A methionine in an acidic loop of the target, the HutD protein from Rhodobacterales, lay against the first helix of a 64-residue minibinder. Elsewhere in the starting complex, a binder loop ran alongside one of the target's strands. All structures and binding outcomes described here were predicted by a model, and experiments might show otherwise.

Target sequence: MRLIPYSRLVAAPWKNGGGETREIAVSPSGAGYDDFDWRLSIATIAEDGAFSAFPGIDRTLILLAGKGVAMRLGDQGEHVLQSGQRLQFAGEQIVQSRLLDGTVQDLNVMLRRDRMTAHIDTEPLQRRTVLDLGIGGGAIFVCEGQAVLSDGTVLGRWDTILSEADDMEQITLTGKAGLILIRFHPVPCA

Starting binder sequence: MEEKEITYKEFKEIYKKFKKNGYYTYKDGYLYFFFEKDGKKYVAYYYQGRVNAEDQPYFVKLSD

In silico complex, binder last:
Amino acid sequence: MRLIPYSRLVAAPWKNGGGETREIAVSPSGAGYDDFDWRLSIATIAEDGAFSAFPGIDRTLILLAGKGVAMRLGDQGEHVLQSGQRLQFAGEQIVQSRLLDGTVQDLNVMLRRDRMTAHIDTEPLQRRTVLDLGIGGGAIFVCEGQAVLSDGTVLGRWDTILSEADDMEQITLTGKAGLILIRFHPVPCA
Amino acid sequence: MEEKEITYKEFKEIYKKFKKNGYYTYKDGYLYFFFEKDGKKYVAYYYQGRVNAEDQPYFVKLSD
């Protein structure tokens, strides 16, 4: 497994100046936007605006912080997200965002539709728990509180544990936290 | 066909040995790894739960 602290993530400003993105991880390692199988990132949205289009990508957006964001998907009306709520949409979708009150931050799970799917769960950590992220690999994202590894390493708010494909590690956690669990499943024809 | 309960360690060993010519699927919370051994088709599988995995049983059987 690999530990990815939020404090080590590098902010990349958007070209339009309306926010920034911190990449948590990408597969394959070093992949760009045209050839990743999956990508995890934290976005900061500081202004109303449009999202970039990502043809062939399925997206899940999970609001982590802020007062809320309204997202309009084409002509289908608005979906208002508050902390902990999520929206799944196709990367081809025209999306307009409107901040309800100030800056928001969200977790993005991007999947190349013809190569990757994922199962995404929200789980409380309240007692010693052994987690299996499976053959395809996955991530444990700390939304709030603290998770403690068996060696005593502490993970806090927005830290990530990454399990690579084929590692098949069982990960023991203690502490009290809110977790997002992501398990990747390659599409058979990929 | 007879189902045999196996350990996580045994499941991991099966996967690593046969992964080059095997494949897996996810269905209804279960992971299924299909492989061939000595001309016979097998499936090794388990419930990939999000809850504590310490008592998670793993299985192997001949595949249909």

All mutations were in the binder. Residues numbered above 100, including that methionine, M168, belong to the target.

## Candidate 1: L31->E/R50->Y

The pair L31->E/R50->Y outperformed the starting design in silico and became the running best. On the binder's second strand, L31 had rested against target I135. E31 kept that contact, reached G134 and formed a hydrogen bond with the I135 backbone. Loop position 50 only grazed target R183 before and after, while binder Q56 gained a hydrogen bond to D132. A carboxylate suits an exposed backbone amide, and removing an arginine near R183 may have eased repulsion, but neither mutation was tested alone.

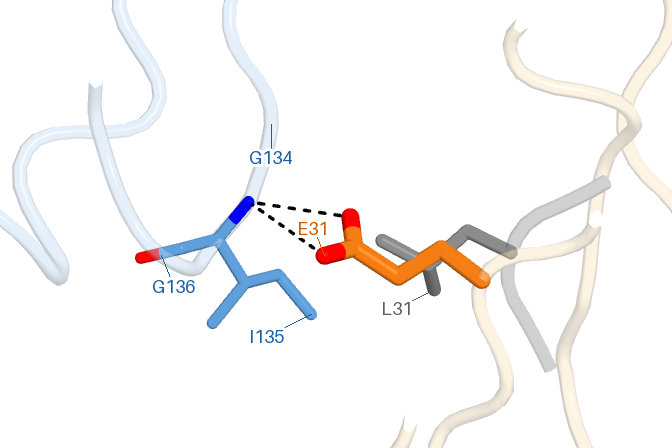
Binder L31->E beside target G134, I135 and G136, with the old side chain in gray, the new one in orange and target residues in blue. Each close-up shows one of several predicted models, with close polar atoms joined by dashes; the discussion ignores those that don't recur across predictions.

## Candidate 2: F11->A/V51->A

With F11->A/V51->A, the design underperformed the running best in silico. F11, in the first helix, had lain against target I135 and M168, whereas alanine scarcely reached M168. In the loop, A51 lost valine's contact with E123 and only brushed T129, V130 and L131. Reduced nonpolar contact at either position probably outweighed the new backbone-directed hydrogen bonds from binder Y8 and E31.

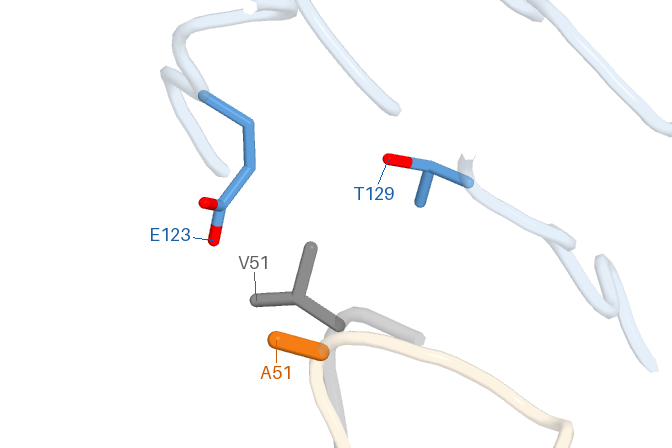
Binder V51->A with target E123 and T129.

## Candidate 3: E54->W

E54->W underperformed by a wide margin in silico. The loop glutamate had formed a salt bridge with target R128 and leaned on V130. The mutant could not be placed reliably on the target, so its contacts were unknown. Lost charge pairing and the bulk of the indole were both plausible causes.

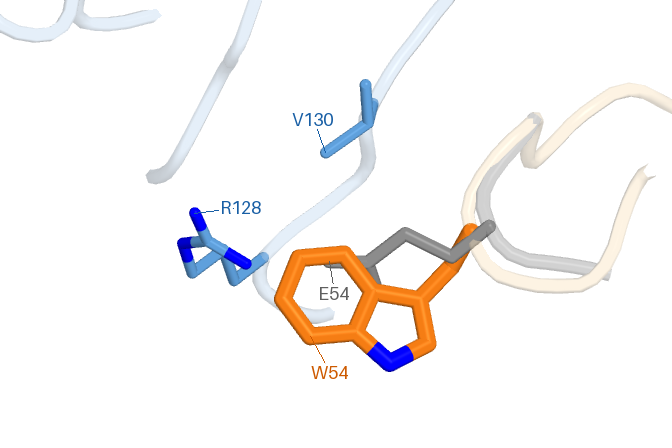
Binder E54->W with target R128 and V130.

## Candidate 4: Y15->L/K19->R

In silico, the helix mutations Y15->L/K19->R greatly underperformed the running best. Y15 had touched target I135, D166 and M168 and hydrogen-bonded to D166. Leucine retained only the nonpolar partners, and position 19 remained at the fringe of D166. Binder Y46 and Y58 came against M168 as K12 lost its packing there. Losing the tyrosine's hold on D166 seemed a likely cost, although the two mutations were not separated.

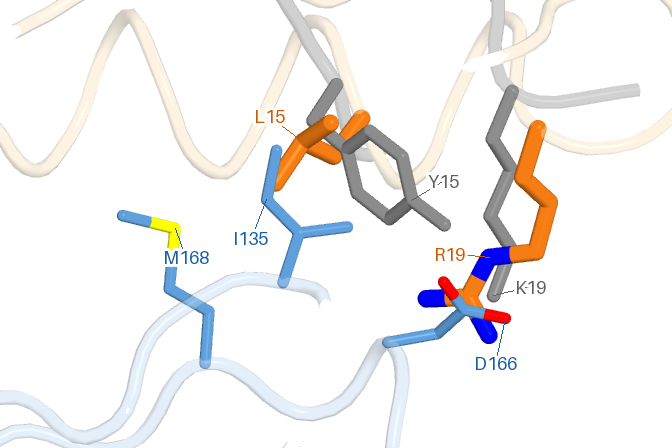
Binder Y15->L/K19->R with target I135, D166 and M168.

## Candidate 5: Q56->P

The loop mutation Q56->P also underperformed heavily in silico. The hydrogen bond to target D132 gave way to a glancing contact with Q170. Earlier in the same loop, N52 lost its contacts with T129 and the V130 backbone, and A53 no longer rested on V130. Proline restricts backbone geometry and may have pulled this segment away from the target strand.

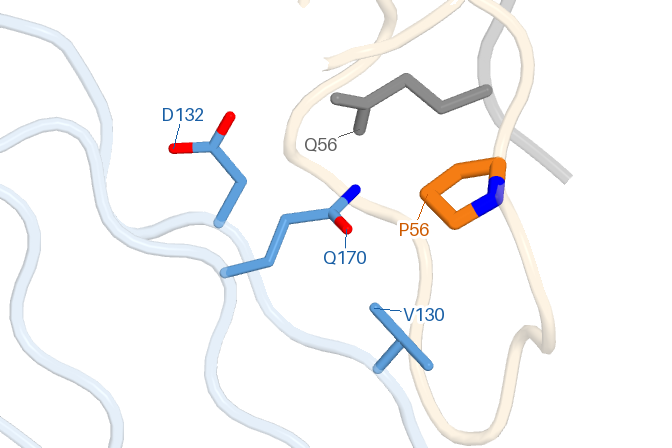
Binder Q56->P with target V130, D132 and Q170.

## Candidate 6: Q56->N/P57->K

Q56->N/P57->K outperformed the running best in silico, and both mutations were carried forward. The shorter N56 hardly reached target D132, and position 57 had no lasting target contact as either residue. Binder Y58 switched its hydrogen bond from D132 to Q170. These contacts did not explain the gain, but they suggested that the bond from Q56 to D132 was dispensable.

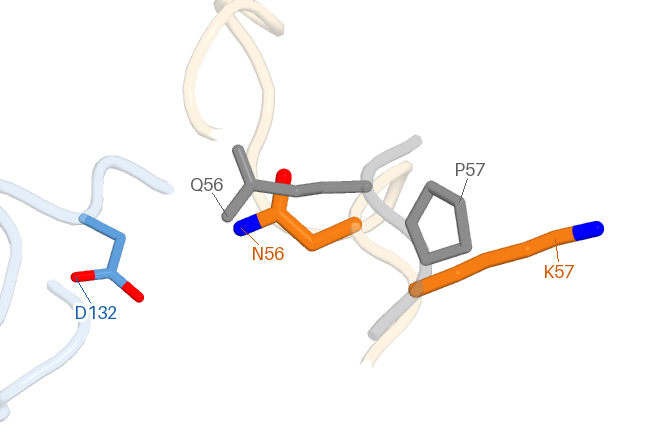
Binder Q56->N/P57->K with target D132.

## Candidate 7: F11->I

The candidate bearing F11->I underperformed in silico. Phenylalanine had spanned target I135 and M168, but isoleucine made no persistent target contact. Gains elsewhere, including a salt bridge from binder K19 to D166, did not compensate. Hydrophobic character alone was apparently insufficient without the reach of the ring.

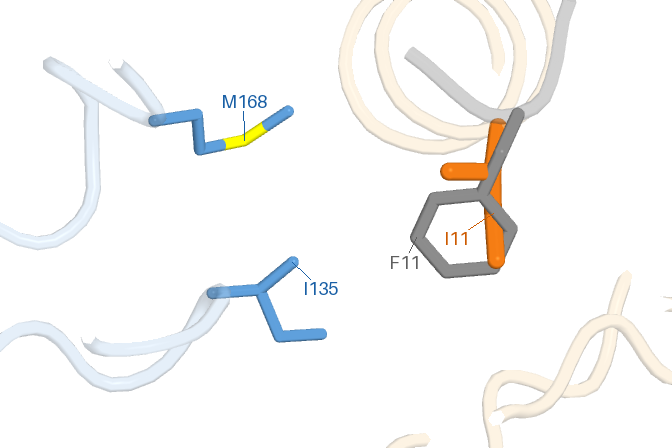
Binder F11->I with target I135 and M168.

## Candidate 8: V51->F

V51->F outperformed in silico and joined the running best. Valine had contacted only target E123, whereas phenylalanine settled among E123, P124, T129, L131, L179 and L181. Binder Y58 lost its hydrogen bond to Q170. The gain belonged to this single mutation, most likely because the ring covered a leucine-rich patch on the target's strands that smaller side chains could not fill.

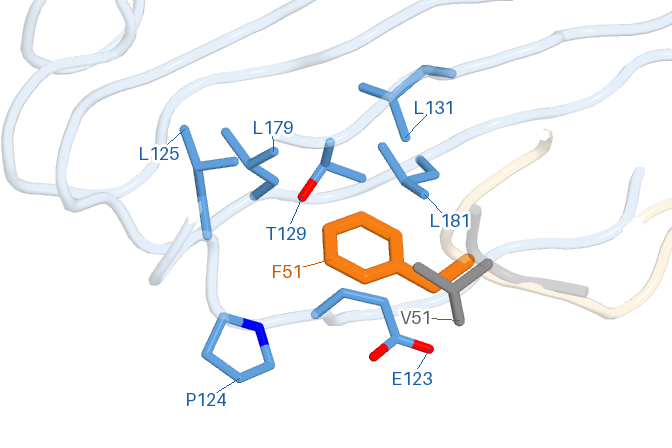
Binder V51->F with target E123, P124, L125, T129, L131, L179 and L181.

## Candidate 9: Y15->F/Y26->G

Together, Y15->F/Y26->G underperformed the running best severely in silico. F15 stayed against target I135, D166 and M168 but lacked the hydroxyl that had bonded to D166. On the first strand, G26 gave up the contact with H185, which neighbouring T25 took over. Binder F11 and Y24 both lost contact with I135. The missing hydroxyl, the missing ring or a strand loosened by glycine could each have contributed.

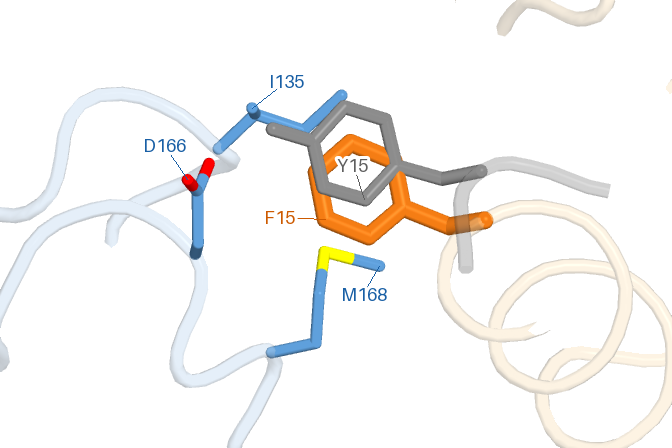
Binder Y15->F with target I135, D166 and M168.

## Candidate 10: E31->R/E54->K

The charge reversals E31->R/E54->K strongly underperformed in silico. R31 hydrogen-bonded to the backbone of target L133 instead of I135 and brought a positive charge close to R183. K54 still touched V130, but faced R128 with a like charge where there had been a salt bridge. Repulsion from the target's arginines was a reasonable explanation, with each site's share unresolved.

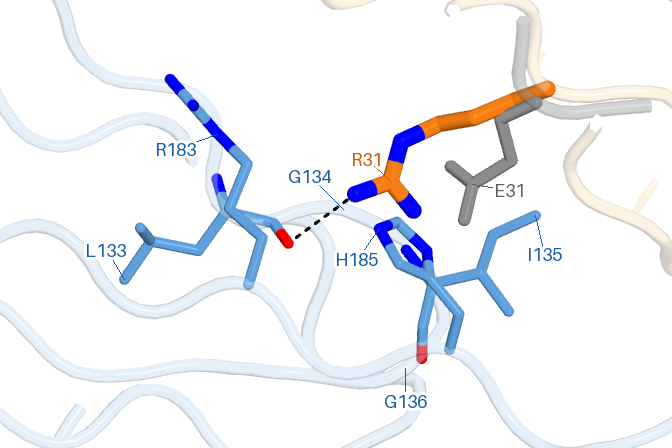
Binder E31->R with target L133, G134, I135, G136, R183 and H185.

## Candidate 11: Y8->F/Y58->I

Y8->F/Y58->I roughly matched the running best in silico and was not retained. In the helix, F8 exchanged a hydrogen bond to the target M168 backbone for packing against that residue, while keeping contact with Q170. Y58 had only skimmed D132 and Q170, so the absence of stable contacts from I58 seemingly cost little.

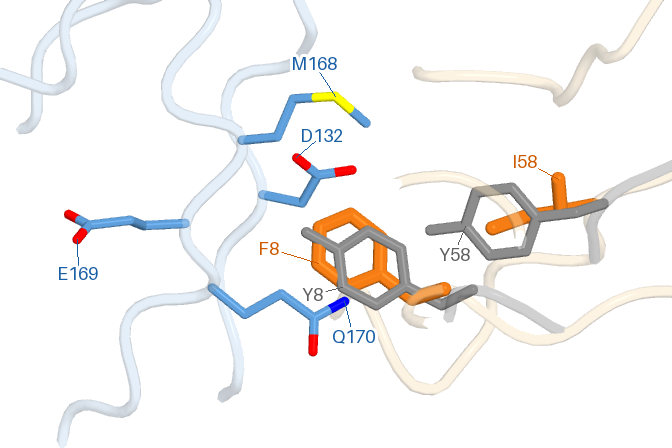
Binder Y8->F/Y58->I with target D132, M168, E169 and Q170.

## Candidate 12: K12->M/E31->S

Combining K12->M/E31->S gave a design that underperformed in silico. M12 still lay against target M168 but lost lysine's hydrogen bond to its backbone. S31 kept none of glutamate's contacts with G134 and I135, and binder Q48 lost its bond to H185. Each mutation removed a bond to the target backbone, so either might have accounted for the decline.

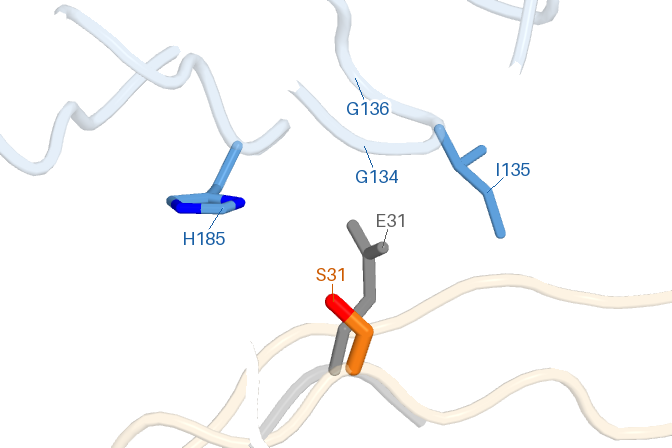
Binder E31->S with target G134, I135, G136 and H185.

## Candidate 13: Y8->F

On its own, Y8->F performed about level with the running best in silico, and tyrosine stayed. The ring again touched target M168 and Q170 without the hydrogen bond, and binder K12 again gained a bond to the D167 backbone. The hydroxyl at position 8 therefore appeared optional, perhaps because nearby contacts made up for it.

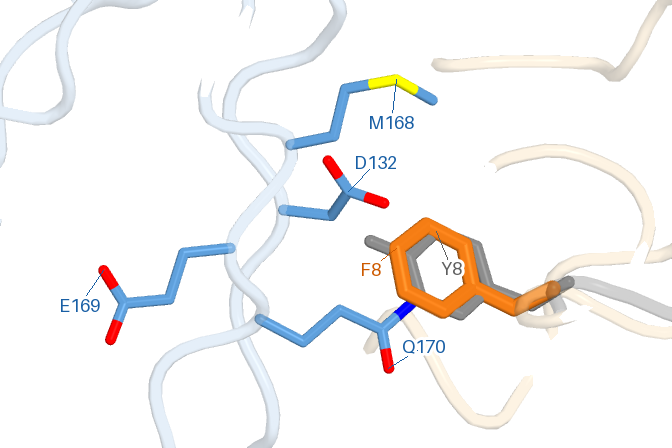
Binder Y8->F with target D132, M168, E169 and Q170.

## Candidate 14: F11->G

F11->G underperformed the running best in silico. Glycine lost target I135 and retained only a faint contact with M168, while neighbouring Y8 and K12 rearranged their contacts. Glycine can also destabilize a helix, but loss of the ring's packing was the explanation that fitted alanine, isoleucine and glycine alike.

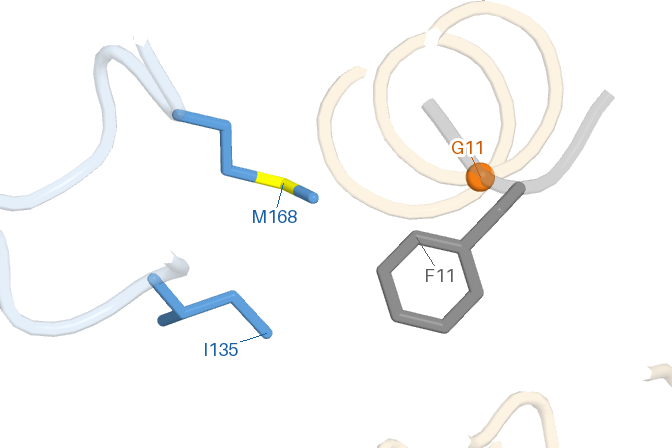
Binder F11->G with target I135 and M168.

## Candidate 15: Y24->S/N52->L

In silico, Y24->S/N52->L underperformed by a large margin. Y24, on the first strand, had covered target I135, G136 and P186, while N52 had touched T129 and hydrogen-bonded to the V130 backbone. No dependable binding arrangement emerged for the mutant. The pair may have weakened separate parts of the interface at once, though either mutation could have dominated.

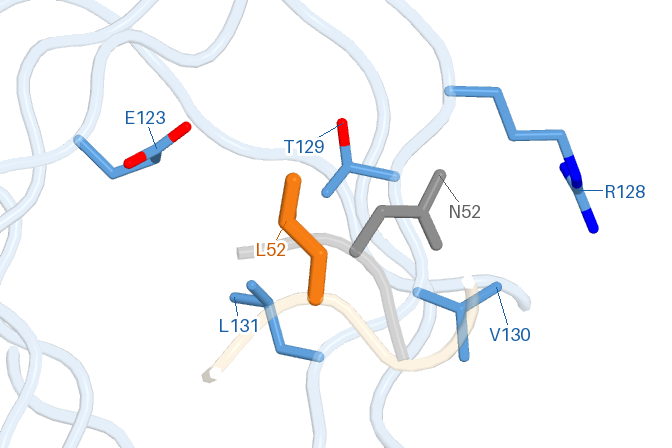
Binder N52->L with target E123, R128, T129, V130 and L131.

## Candidate 16: N52->M

The single mutation N52->M greatly underperformed in silico. Methionine lay against target T129 and L131 but lost the hydrogen bond to the V130 backbone. Next to it, F51 left E123 and picked up H119 and D121, and binder K12 and Q48 lost hydrogen bonds as well. The asparagine amide probably held the loop in register, a role that neither methionine nor leucine could fill.

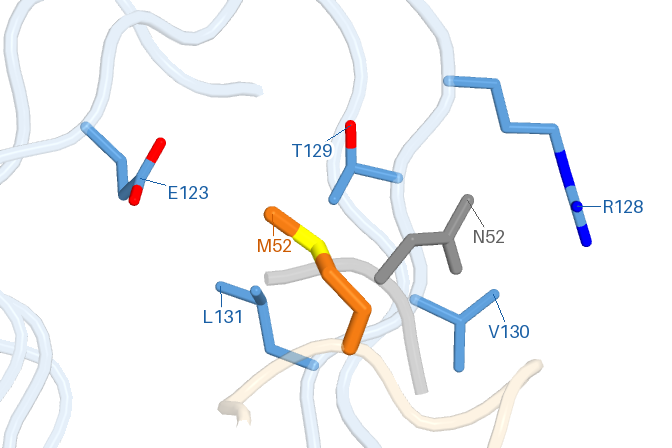
Binder N52->M with target E123, R128, T129, V130 and L131.

## Final design and target preferences

The best design overall was candidate 8, carrying L31->E/R50->Y/V51->F/Q56->N/P57->K. It far outperformed the start in silico, and its interface was predicted with confidence.

Final binder sequence: MEEKEITYKEFKEIYKKFKKNGYYTYKDGYEYFFFEKDGKKYVAYYYQGYFNAEDNKYFVKLSD

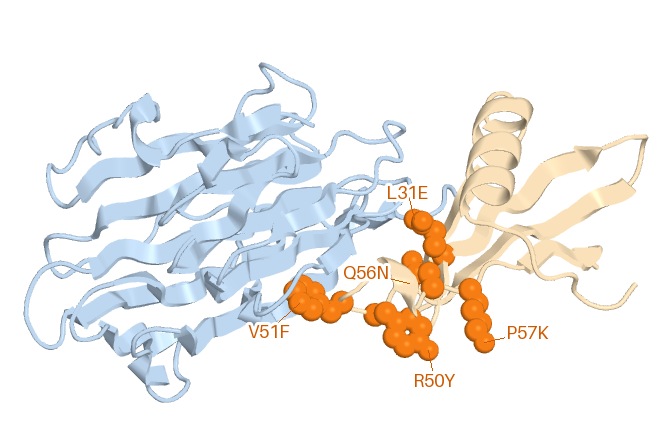
The whole final complex, with the target in pale blue, the binder in pale orange and side chains that differ from the start as orange spheres.

In the binder loop, the predictions favored a large aromatic side chain at position 51, over target L131, L179 and L181. Beside it they favored asparagine at 52, bonded to the V130 backbone as the A53 main chain also was, and glutamate at 54, paired with R128. In the helix, phenylalanine was preferred at 11, against I135 and M168, while position 8 accepted tyrosine or phenylalanine.

On the less direct evidence of paired mutations, the predictions also favored lysine at 12 for the M168 backbone, tyrosine at 15 for D166 and glutamate at 31 for the I135 backbone. The same held for the tyrosines at 24, over I135 and P186, and at 26, against H185. The predictions disfavored shrinking the aromatic side chains at 11, 15, 24 and 26, placing positive charges near target R128 and R183, making position 52 nonpolar, and introducing proline at 56.